A nanobody against the 5'-deoxynucleotidase HDDC2

The target is the 5'-deoxynucleotidase HDDC2 from Pterygota, and the sequence used may represent a single domain. The binder is a nanobody of 118 residues.

Target sequence: MAAGNCANLLEFLQLVGKLKNIKRTGWVLCHVEDPERIAGHMYRMGIMTFLLDDDKSFDKVRCLKLALVHDLAECIVGDITPCCGVAPEEKHRREDNAMQELAQLAGSCGTELYCLYKEYEEQKTPEAKLVKELDRFDMILQAFEYETVESRPHGLQEFFDSTAGKFSHPLITSLVAELNKQRSEFEKEYSVPK

Starting nanobody: QVQLQESGGGLVQPGGSLRLSCIASGRISSNYYMGWFRQVPGKERTFVSGIWLDDDSTYYVNSVKGRFTISRDRAKNTVYLQMNSLKPEDTAVYYCAAIDFLIGTLYWGQGTQVTVSS

The predicted pose of the binder on its target:
Amino acid sequence: MAAGNCANLLEFLQLVGKLKNIKRTGWVLCHVEDPERIAGHMYRMGIMTFLLDDDKSFDKVRCLKLALVHDLAECIVGDITPCCGVAPEEKHRREDNAMQELAQLAGSCGTELYCLYKEYEEQKTPEAKLVKELDRFDMILQAFEYETVESRPHGLQEFFDSTAGKFSHPLITSLVAELNKQRSEFEKEYSVPK
Amino acid sequence: QVQLQESGGGLVQPGGSLRLSCIASGRISSNYYMGWFRQVPGKERTFVSGIWLDDDSTYYVNSVKGRFTISRDRAKNTVYLQMNSLKPEDTAVYYCAAIDFLIGTLYWGQGTQVTVSS
Repeated sequence: MAAGNCANLLEFLQLVGKLKNIKRTGWVLCHVEDPERIAGHMYRMGIMTFLLDDDKSFDKVRCLKLALVHDLAECIVGDITPCCGVAPEEKHRREDNAMQELAQLAGSCGTELYCLYKEYEEQKTPEAKLVKELDRFDMILQAFEYETVESRPHGLQEFFDSTAGKFSHPLITSLVAELNKQRSEFEKEYSVPK
Repeated sequence: QVQLQESGGGLVQPGGSLRLSCIASGRISSNYYMGWFRQVPGKERTFVSGIWLDDDSTYYVNSVKGRFTISRDRAKNTVYLQMNSLKPEDTAVYYCAAIDFLIGTLYWGQGTQVTVSS
């Protein structure tokens, strides 16, 4: 590796490292007291790819790479949420510019990072579609965890409403069913007279 | 630490106009997205209009497009919402917000009442 690339690689790593501190905006807008950071969300999505059956319809390693790259641009532009009215095309423009900057800093691996970002954005491959289901599931799992910790049953219902009917993978639909069962049990326990 | 103070609300007849102001104190940089949200009692706050402080790009919820205009005065650290052709459904408490998406911080003002009555 050329020695001149190390300054750029260090800058790349420092930018990526900001994901460890950037709060996810959706939780901030919903008054969650200790919102998760972007990197934690991406990490759990990556772990979830290990749970998927390795079959010929998709590539688990590709899913892992997509999970780790899909929000990478947020280290530069932040977590822009649709509830703030920013048009999807403007969000995509800002994120695309950010990914081009990151790819330039990343040197020889930059093309792969940019291609993974575009693959996820376009939602055409089986892997990109599956990783989108993981993203949605991680969100509702996190929402239930906040409802439980903050004693606010149904307090984050909007996240469940926005993902209804958007799960199709057999493992993920089973996980959603179990999550909903536990959520219903929590709501009953919370309502019991003391 | 950022503090936001709204003003300019009031009672107005349908078809009338109001101009809301939001003065920001504390450190505001060009990476902020500032805007207006509104809340009817018993419902969630909803987005009205926003402006990027780096390039002044503006956004509006569909129900106010063509009637409301967001703008800002860089020297005074103030964001404005010019509200024209007001309708009874615009009645709400209007909140100024400042959002730094890069650190996940959100500041709210205390709100200003806008009442449009026939």

The site combines helix and loop from two stretches of the target, N21 to H31 and I76 to R94. Numbering is sequential along each chain and follows no antibody scheme. All structures and outcomes here are computed, and none has been checked by experiment.

Each variant is made from the parent, the best design so far, and compared with it. Swapped residues always belong to the nanobody. The first parent is the starting design, which has no reliable predicted position on the target.

1. G104→W puts the largest side chain in place of a CDR3 glycine, whose contacts are unknown in this parent. The variant ranks lower and is dropped. It too lacks a dependable pose, so no contact can explain the difference.

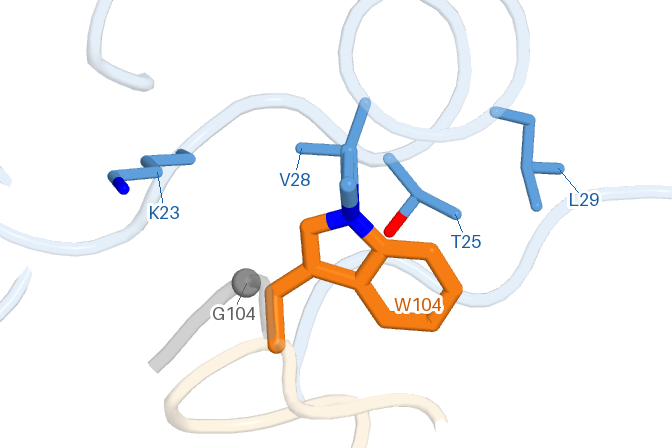
G104→W near target K23, T25, V28 and L29, with the old side chain gray, the new one orange and target residues blue, as in all the close-ups. These views use one predicted model apiece and draw its polar contacts as dashes; the description keeps to bonds found in a majority of the models.

2. Y59→F removes the hydroxyl from a CDR2 tyrosine, again with no known contacts. Predicted binding is improved, and the variant becomes the parent. The nanobody now takes a defined position, with F59 lying against target V86, A87 and E90. A purely nonpolar ring plausibly suits the valine and alanine of this loop.

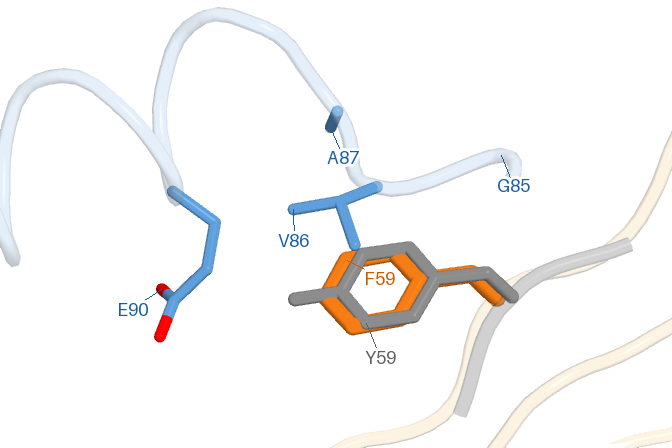
Y59→F beside target G85, V86, A87 and E90.

3. Y33→W replaces a CDR1 tyrosine that hydrogen-bonds to the backbone of target C84 and rests on C84 and V86. The result is a large predicted loss, and Y33 stays. The model can no longer place the nanobody reliably. Tryptophan is bulkier and has no hydroxyl, so it probably cannot reproduce the tyrosine's fit and hydrogen bond.

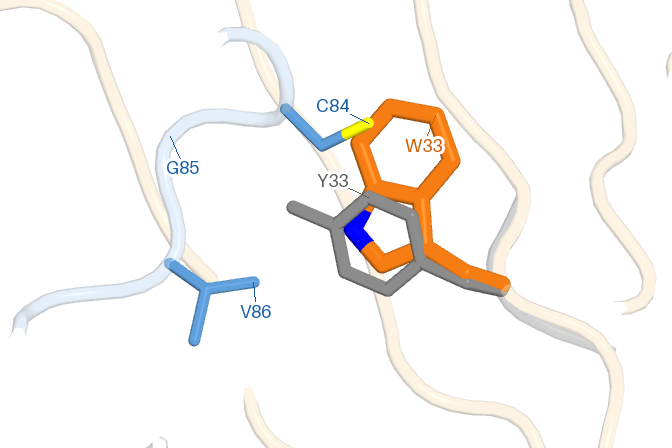
Y33→W with target C84, G85 and V86.

4. D55→N neutralizes a CDR2 aspartate that forms salt bridges with target R93 and R94 but also lies close to the negative E90. This variant scores above the parent and replaces it. N55 hydrogen-bonds to target R94. The amide keeps the aspartate's shape and polarity without repelling E90, and that relief seems to outweigh the lost salt bridges.

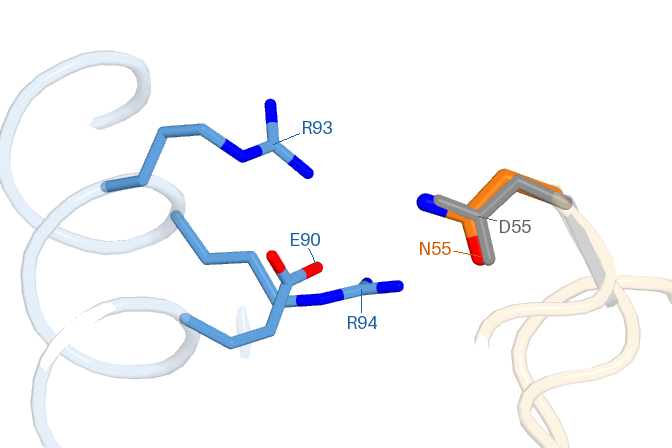
D55→N with target E90, R93 and R94.

5. I99→L + F101→Y + L102→T alters CDR3. I99 grazes target C84, and L102 rests on I76 and V77. F101 nestles among target T25, G78, D79, I80 and C84, and its backbone hydrogen-bonds to that of D79. Predicted affinity is much lower, and the set is discarded. No clear pose remains. A hydroxyl added to the well-surrounded F101 ring is one possible cause, but the swaps cannot be judged separately.

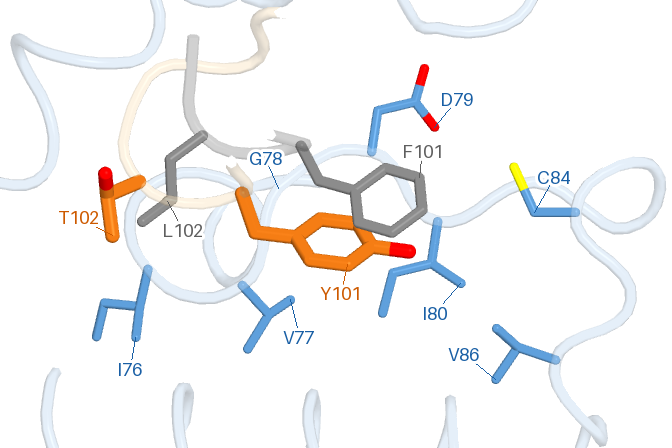
F101→Y and L102→T with target I76 to I80, C84 and V86.

6. S57→G removes the side chain of a CDR2 serine that only brushes target E90. Predicted binding is reduced, so the serine is kept. G57 makes no consistent contact with the target. The lost touch is too light to explain much, and glycine may also loosen the loop.

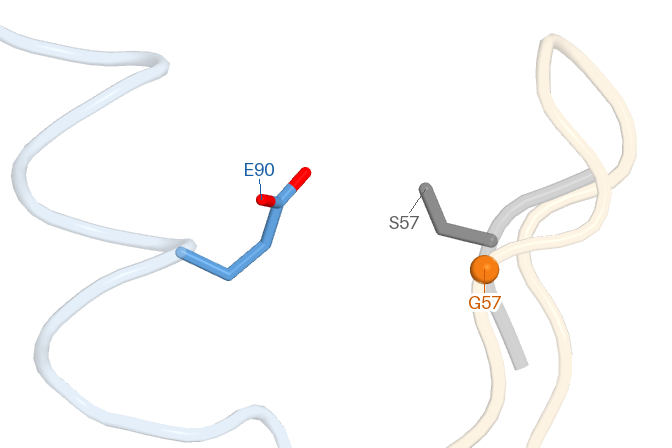
S57→G near target E90.

7. S57→A + F59→Y + F101→R changes the serine near target E90, the ring lying along G85, V86, A87 and E90, and the ring surrounded by T25, G78 to I80 and C84. The variant ranks far lower and is set aside. Its placement on the target is uncertain. A charged, flexible arginine is probably a poor substitute for F101, although the other swaps may share the cost.

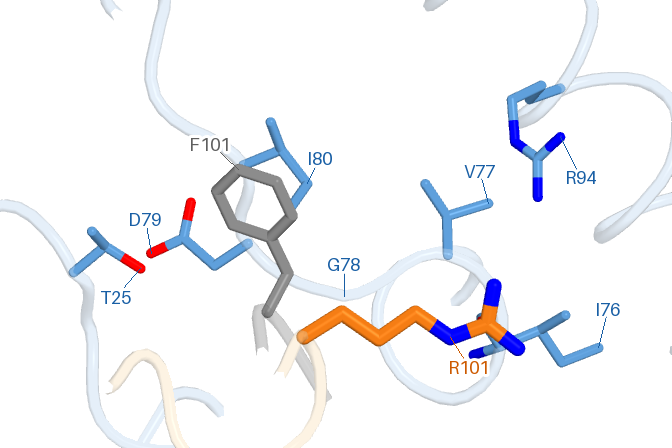
F101→R with target T25, I76 to I80 and R94.

8. Y33→E + W52→Y + S57→R replaces the tyrosine bonded to target C84, a CDR2 tryptophan packed against I80, V86 and R94, and the serine beside E90. It scores far below the parent, which stands. The pose is again lost. Glutamate lacks the ring that Y33 lays on C84 and V86, a plausible cause that this combination cannot isolate.

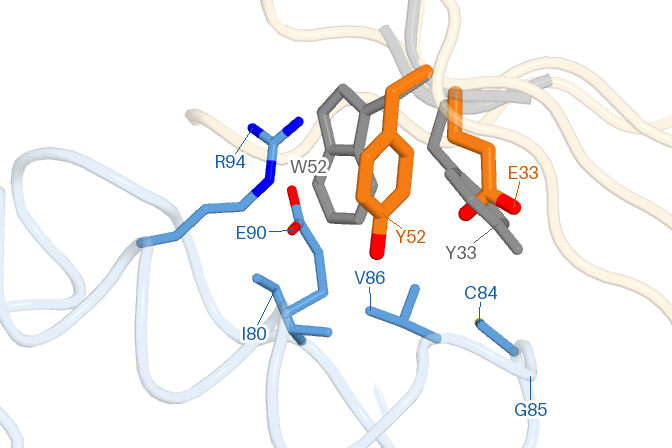
W52→Y and Y33→E, overlaid on the parent's pose, with target I80, C84 to V86, E90 and R94.

9. D54→R + S57→R + F59→L is confined to CDR2, where D54 forms a salt bridge with target R94, S57 skims E90, and F59 covers G85 to A87 and E90. A large predicted loss follows, and none of the swaps is kept. The variant has no trustworthy pose. Reversing the charge at 54 would be expected to repel R94, though the second arginine and the missing ring could also matter.

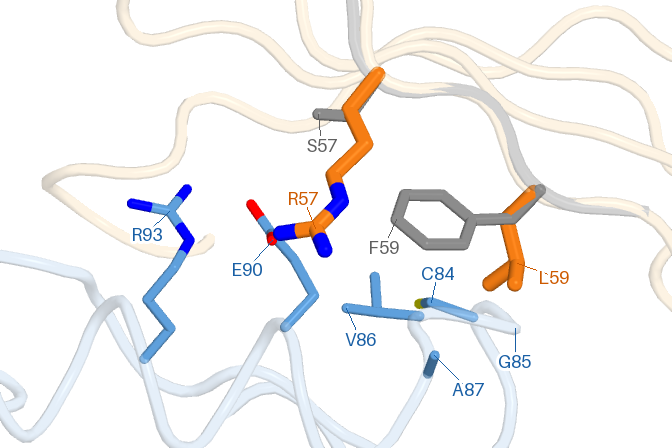
F59→L and S57→R, overlaid on the parent's pose, with target C84 to A87, E90 and R93.

10. F59→Y, alone this time, returns the hydroxyl to the ring that lies on target G85, V86, A87 and E90. Predicted affinity is lower, and F59 is retained. Y59 touches the same residues, so the contacts do not show why. The hydroxyl may give up water without finding a partner, which would also fit variant 2.

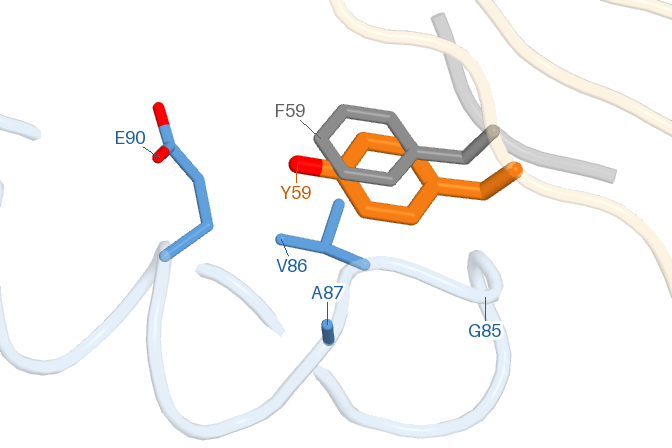
F59→Y against target G85, V86, A87 and E90.

11. S57→H + I103→A + G104→Y changes residues that meet the target only lightly: S57 at E90, I103 at N21, I22 and K23, and G104 at K23 and V28. Predicted binding is greatly reduced, and the parent is unchanged. H57 hydrogen-bonds to target E90 and nanobody L102 reaches I22, but A103 and Y104 make no lasting contact. The backbone bond from F101 to target D79 disappears, as does the packing of L102 on V77 and of nanobody L106 on L29. CDR3 appears to have shifted, perhaps to make room for the tyrosine.

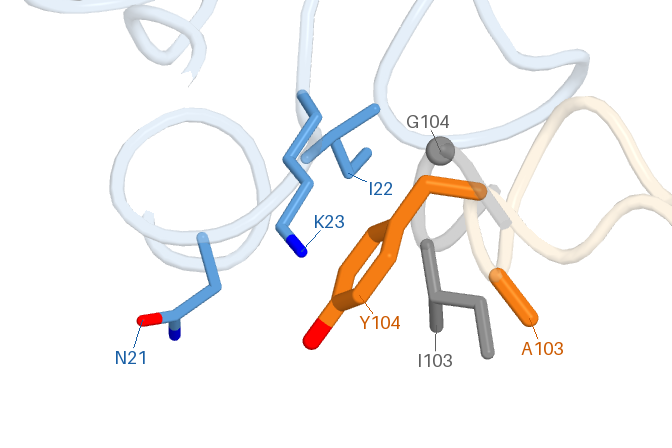
G104→Y and I103→A near target N21, I22 and K23.

12. W52→F shrinks the aromatic side chain that sits against target I80, V86 and R94. This is a predicted gain, and the variant becomes the parent. F52 keeps V86 and R94 but gives up I80, so added contact is not the explanation. The smaller ring may simply fit more easily between the target's loop and helix.

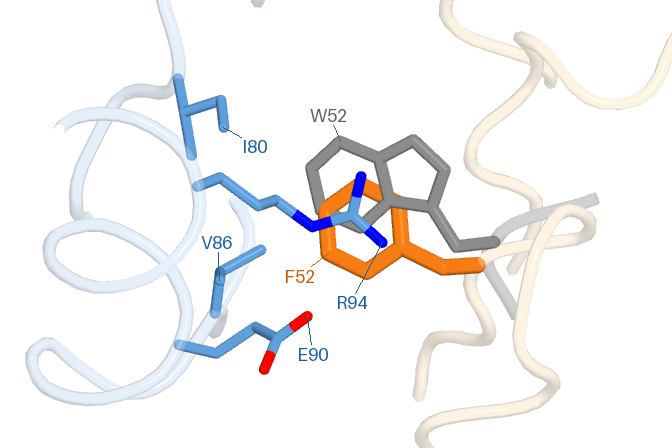
W52→F with target I80, V86, E90 and R94.

13. L102→N puts an amide in place of the leucine resting on target I76, V77 and G78. Predicted binding is essentially unchanged, and the parent keeps its leucine. N102 hydrogen-bonds to the backbone of target I76. That bond apparently makes up for the lost nonpolar packing, suggesting that this position can work in either way.

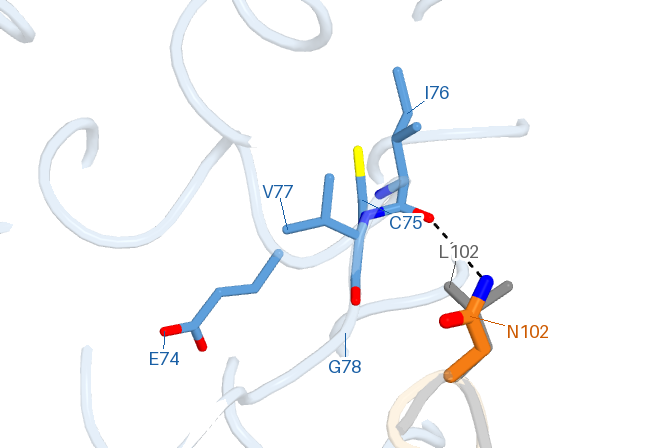
L102→N beside target E74 to G78.

14. N55→Y replaces the asparagine, which in the current parent hydrogen-bonds to target E90. The variant scores below the parent and is not carried forward. Y55 loses the bond and makes only glancing contact with target R94. A short amide seems better matched to this charged helix face than a long aromatic side chain.

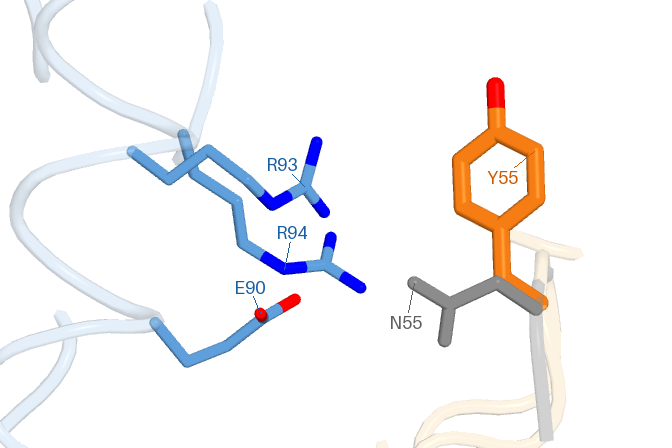
N55→Y with target E90, R93 and R94.

15. L102→Q + I103→H + L106→V revisits CDR3. L102 lies on target I76 to G78, I103 brushes N21 to K23, and L106 packs against V28 and L29. The variant ranks higher, and all the swaps pass into the new parent. Q102 hydrogen-bonds to the backbone of target I76, while H103 and V106 keep their predecessors' partners. Nanobody framework residue W108 now rests on target L29, possibly because the shorter valine lets it approach. No one swap can be credited, especially as a similar bond to I76 brings no gain in variant 13.

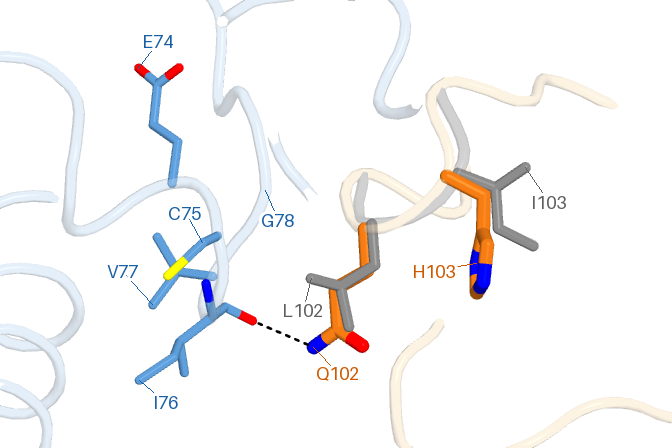
L102→Q and I103→H with target E74 to G78.

16. F52→T exchanges the ring, now packed against target V86, E90 and R94, for a small polar side chain. Predicted affinity is lower, so F52 remains. T52 hardly reaches R94 and loses the other contacts, and nanobody E44 comes near the like-charged target E158. Together with variant 12, this suggests a space that phenylalanine fills, tryptophan crowds and threonine leaves partly empty.

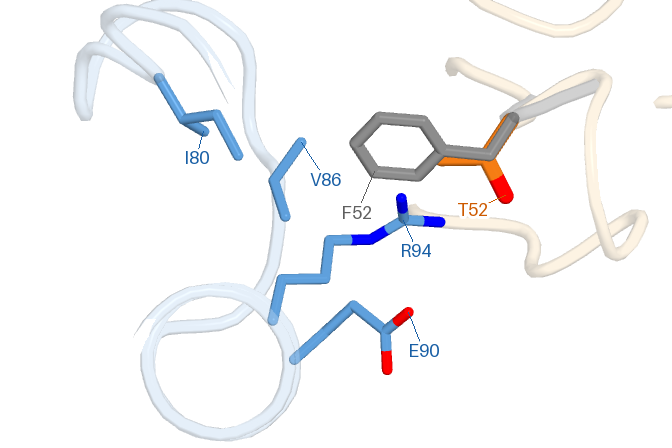
F52→T with target I80, V86, E90 and R94.

17. F59→R puts a positive charge in place of the ring on target G85, V86, A87 and E90. The variant scores far below the parent and is dropped. R59 still lies along G85 to A87, but it loses contact with E90 and forms no salt bridge there. The patch evidently favors a flat nonpolar face, despite the nearby acid.

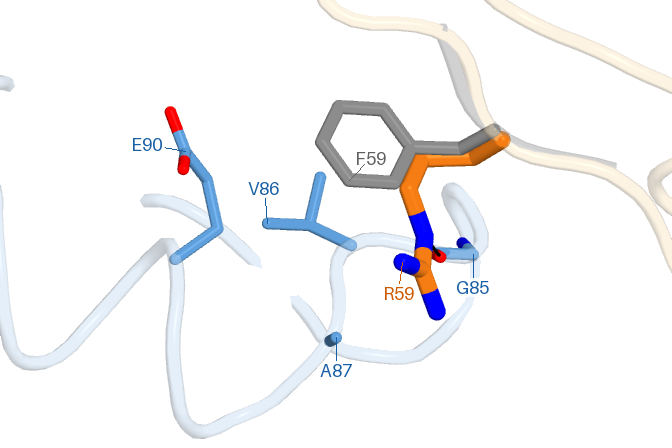
F59→R against target G85, V86, A87 and E90.

18. G104→R adds a long, charged side chain to the glycine that lightly touches target I22, K23 and V28. The predicted loss is large, and the glycine stays. R104 packs against target T25, and nanobody Q102 gains a hydrogen bond to the backbone of C75. However, F101 loses T25, V106 loses V28, and even F59 in CDR2 loses G85. The arginine seems to displace better contacts. Tryptophan and tyrosine here also accompany losses, so bulk is the likely common problem.

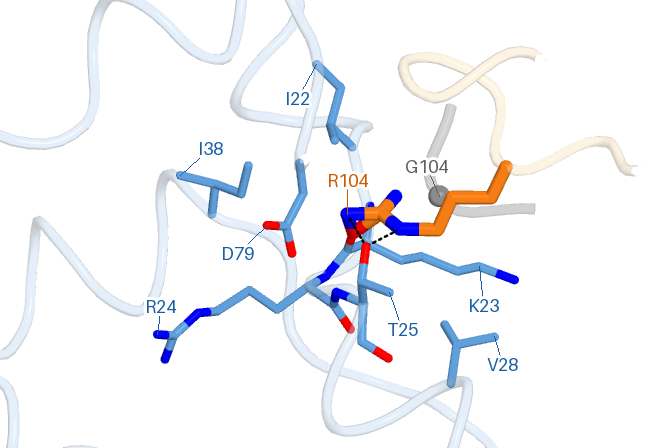
G104→R with target I22 to T25, V28, I38 and D79.

The best design is variant 15, which carries W52→F + D55→N + Y59→F + L102→Q + I103→H + L106→V. It ranks far higher than the starting nanobody, and its interface is predicted with confidence.

Final nanobody: QVQLQESGGGLVQPGGSLRLSCIASGRISSNYYMGWFRQVPGKERTFVSGIFLDNDSTFYVNSVKGRFTISRDRAKNTVYLQMNSLKPEDTAVYYCAAIDFQHGTVYWGQGTQVTVSS

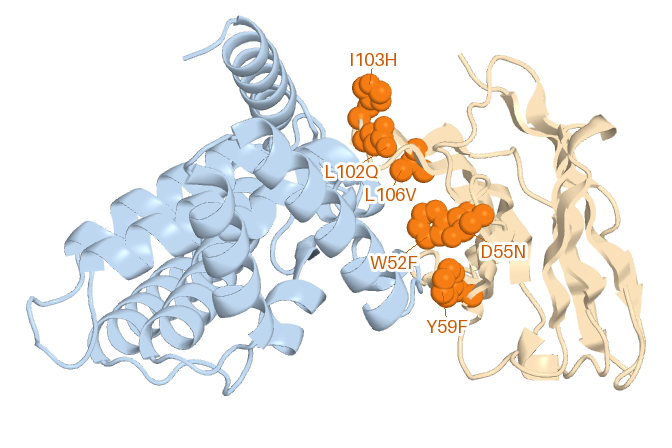
The final complex, with the target pale blue, the nanobody pale orange and the side chains that differ from the start shown as orange spheres.

The predictions favor a binder that lays aromatic rings along the target's loop from G78 to A87. Nanobody F101 sits among T25, G78 to I80 and C84, and pairs its backbone with D79, although it is never swapped alone. Y33 supplies both a ring and a hydrogen bond at C84, with framework F47 alongside on C84 and G85. At 52 and 59, which share target V86, phenylalanine does best of the side chains tried.

On the helix bearing target E90, R93 and R94, the favored arrangement is an acid at nanobody position 54 to pair with R94, a small neutral amide at 55, and serine retained at 57. Position 102 accepts either leucine or an amide that bonds to the backbone of target I76. Nonpolar V106 and W108 cover target V28 and L29, and 104 is best left as glycine.

The predictions disfavor bulk at 104, tryptophan at 33, a hydroxyl or positive charge at 59, a small side chain at 52, and an acid or large ring at 55. Against this target, modest changes of size and polarity that preserve the surrounding contacts fare better than large side chains that reach for new ones.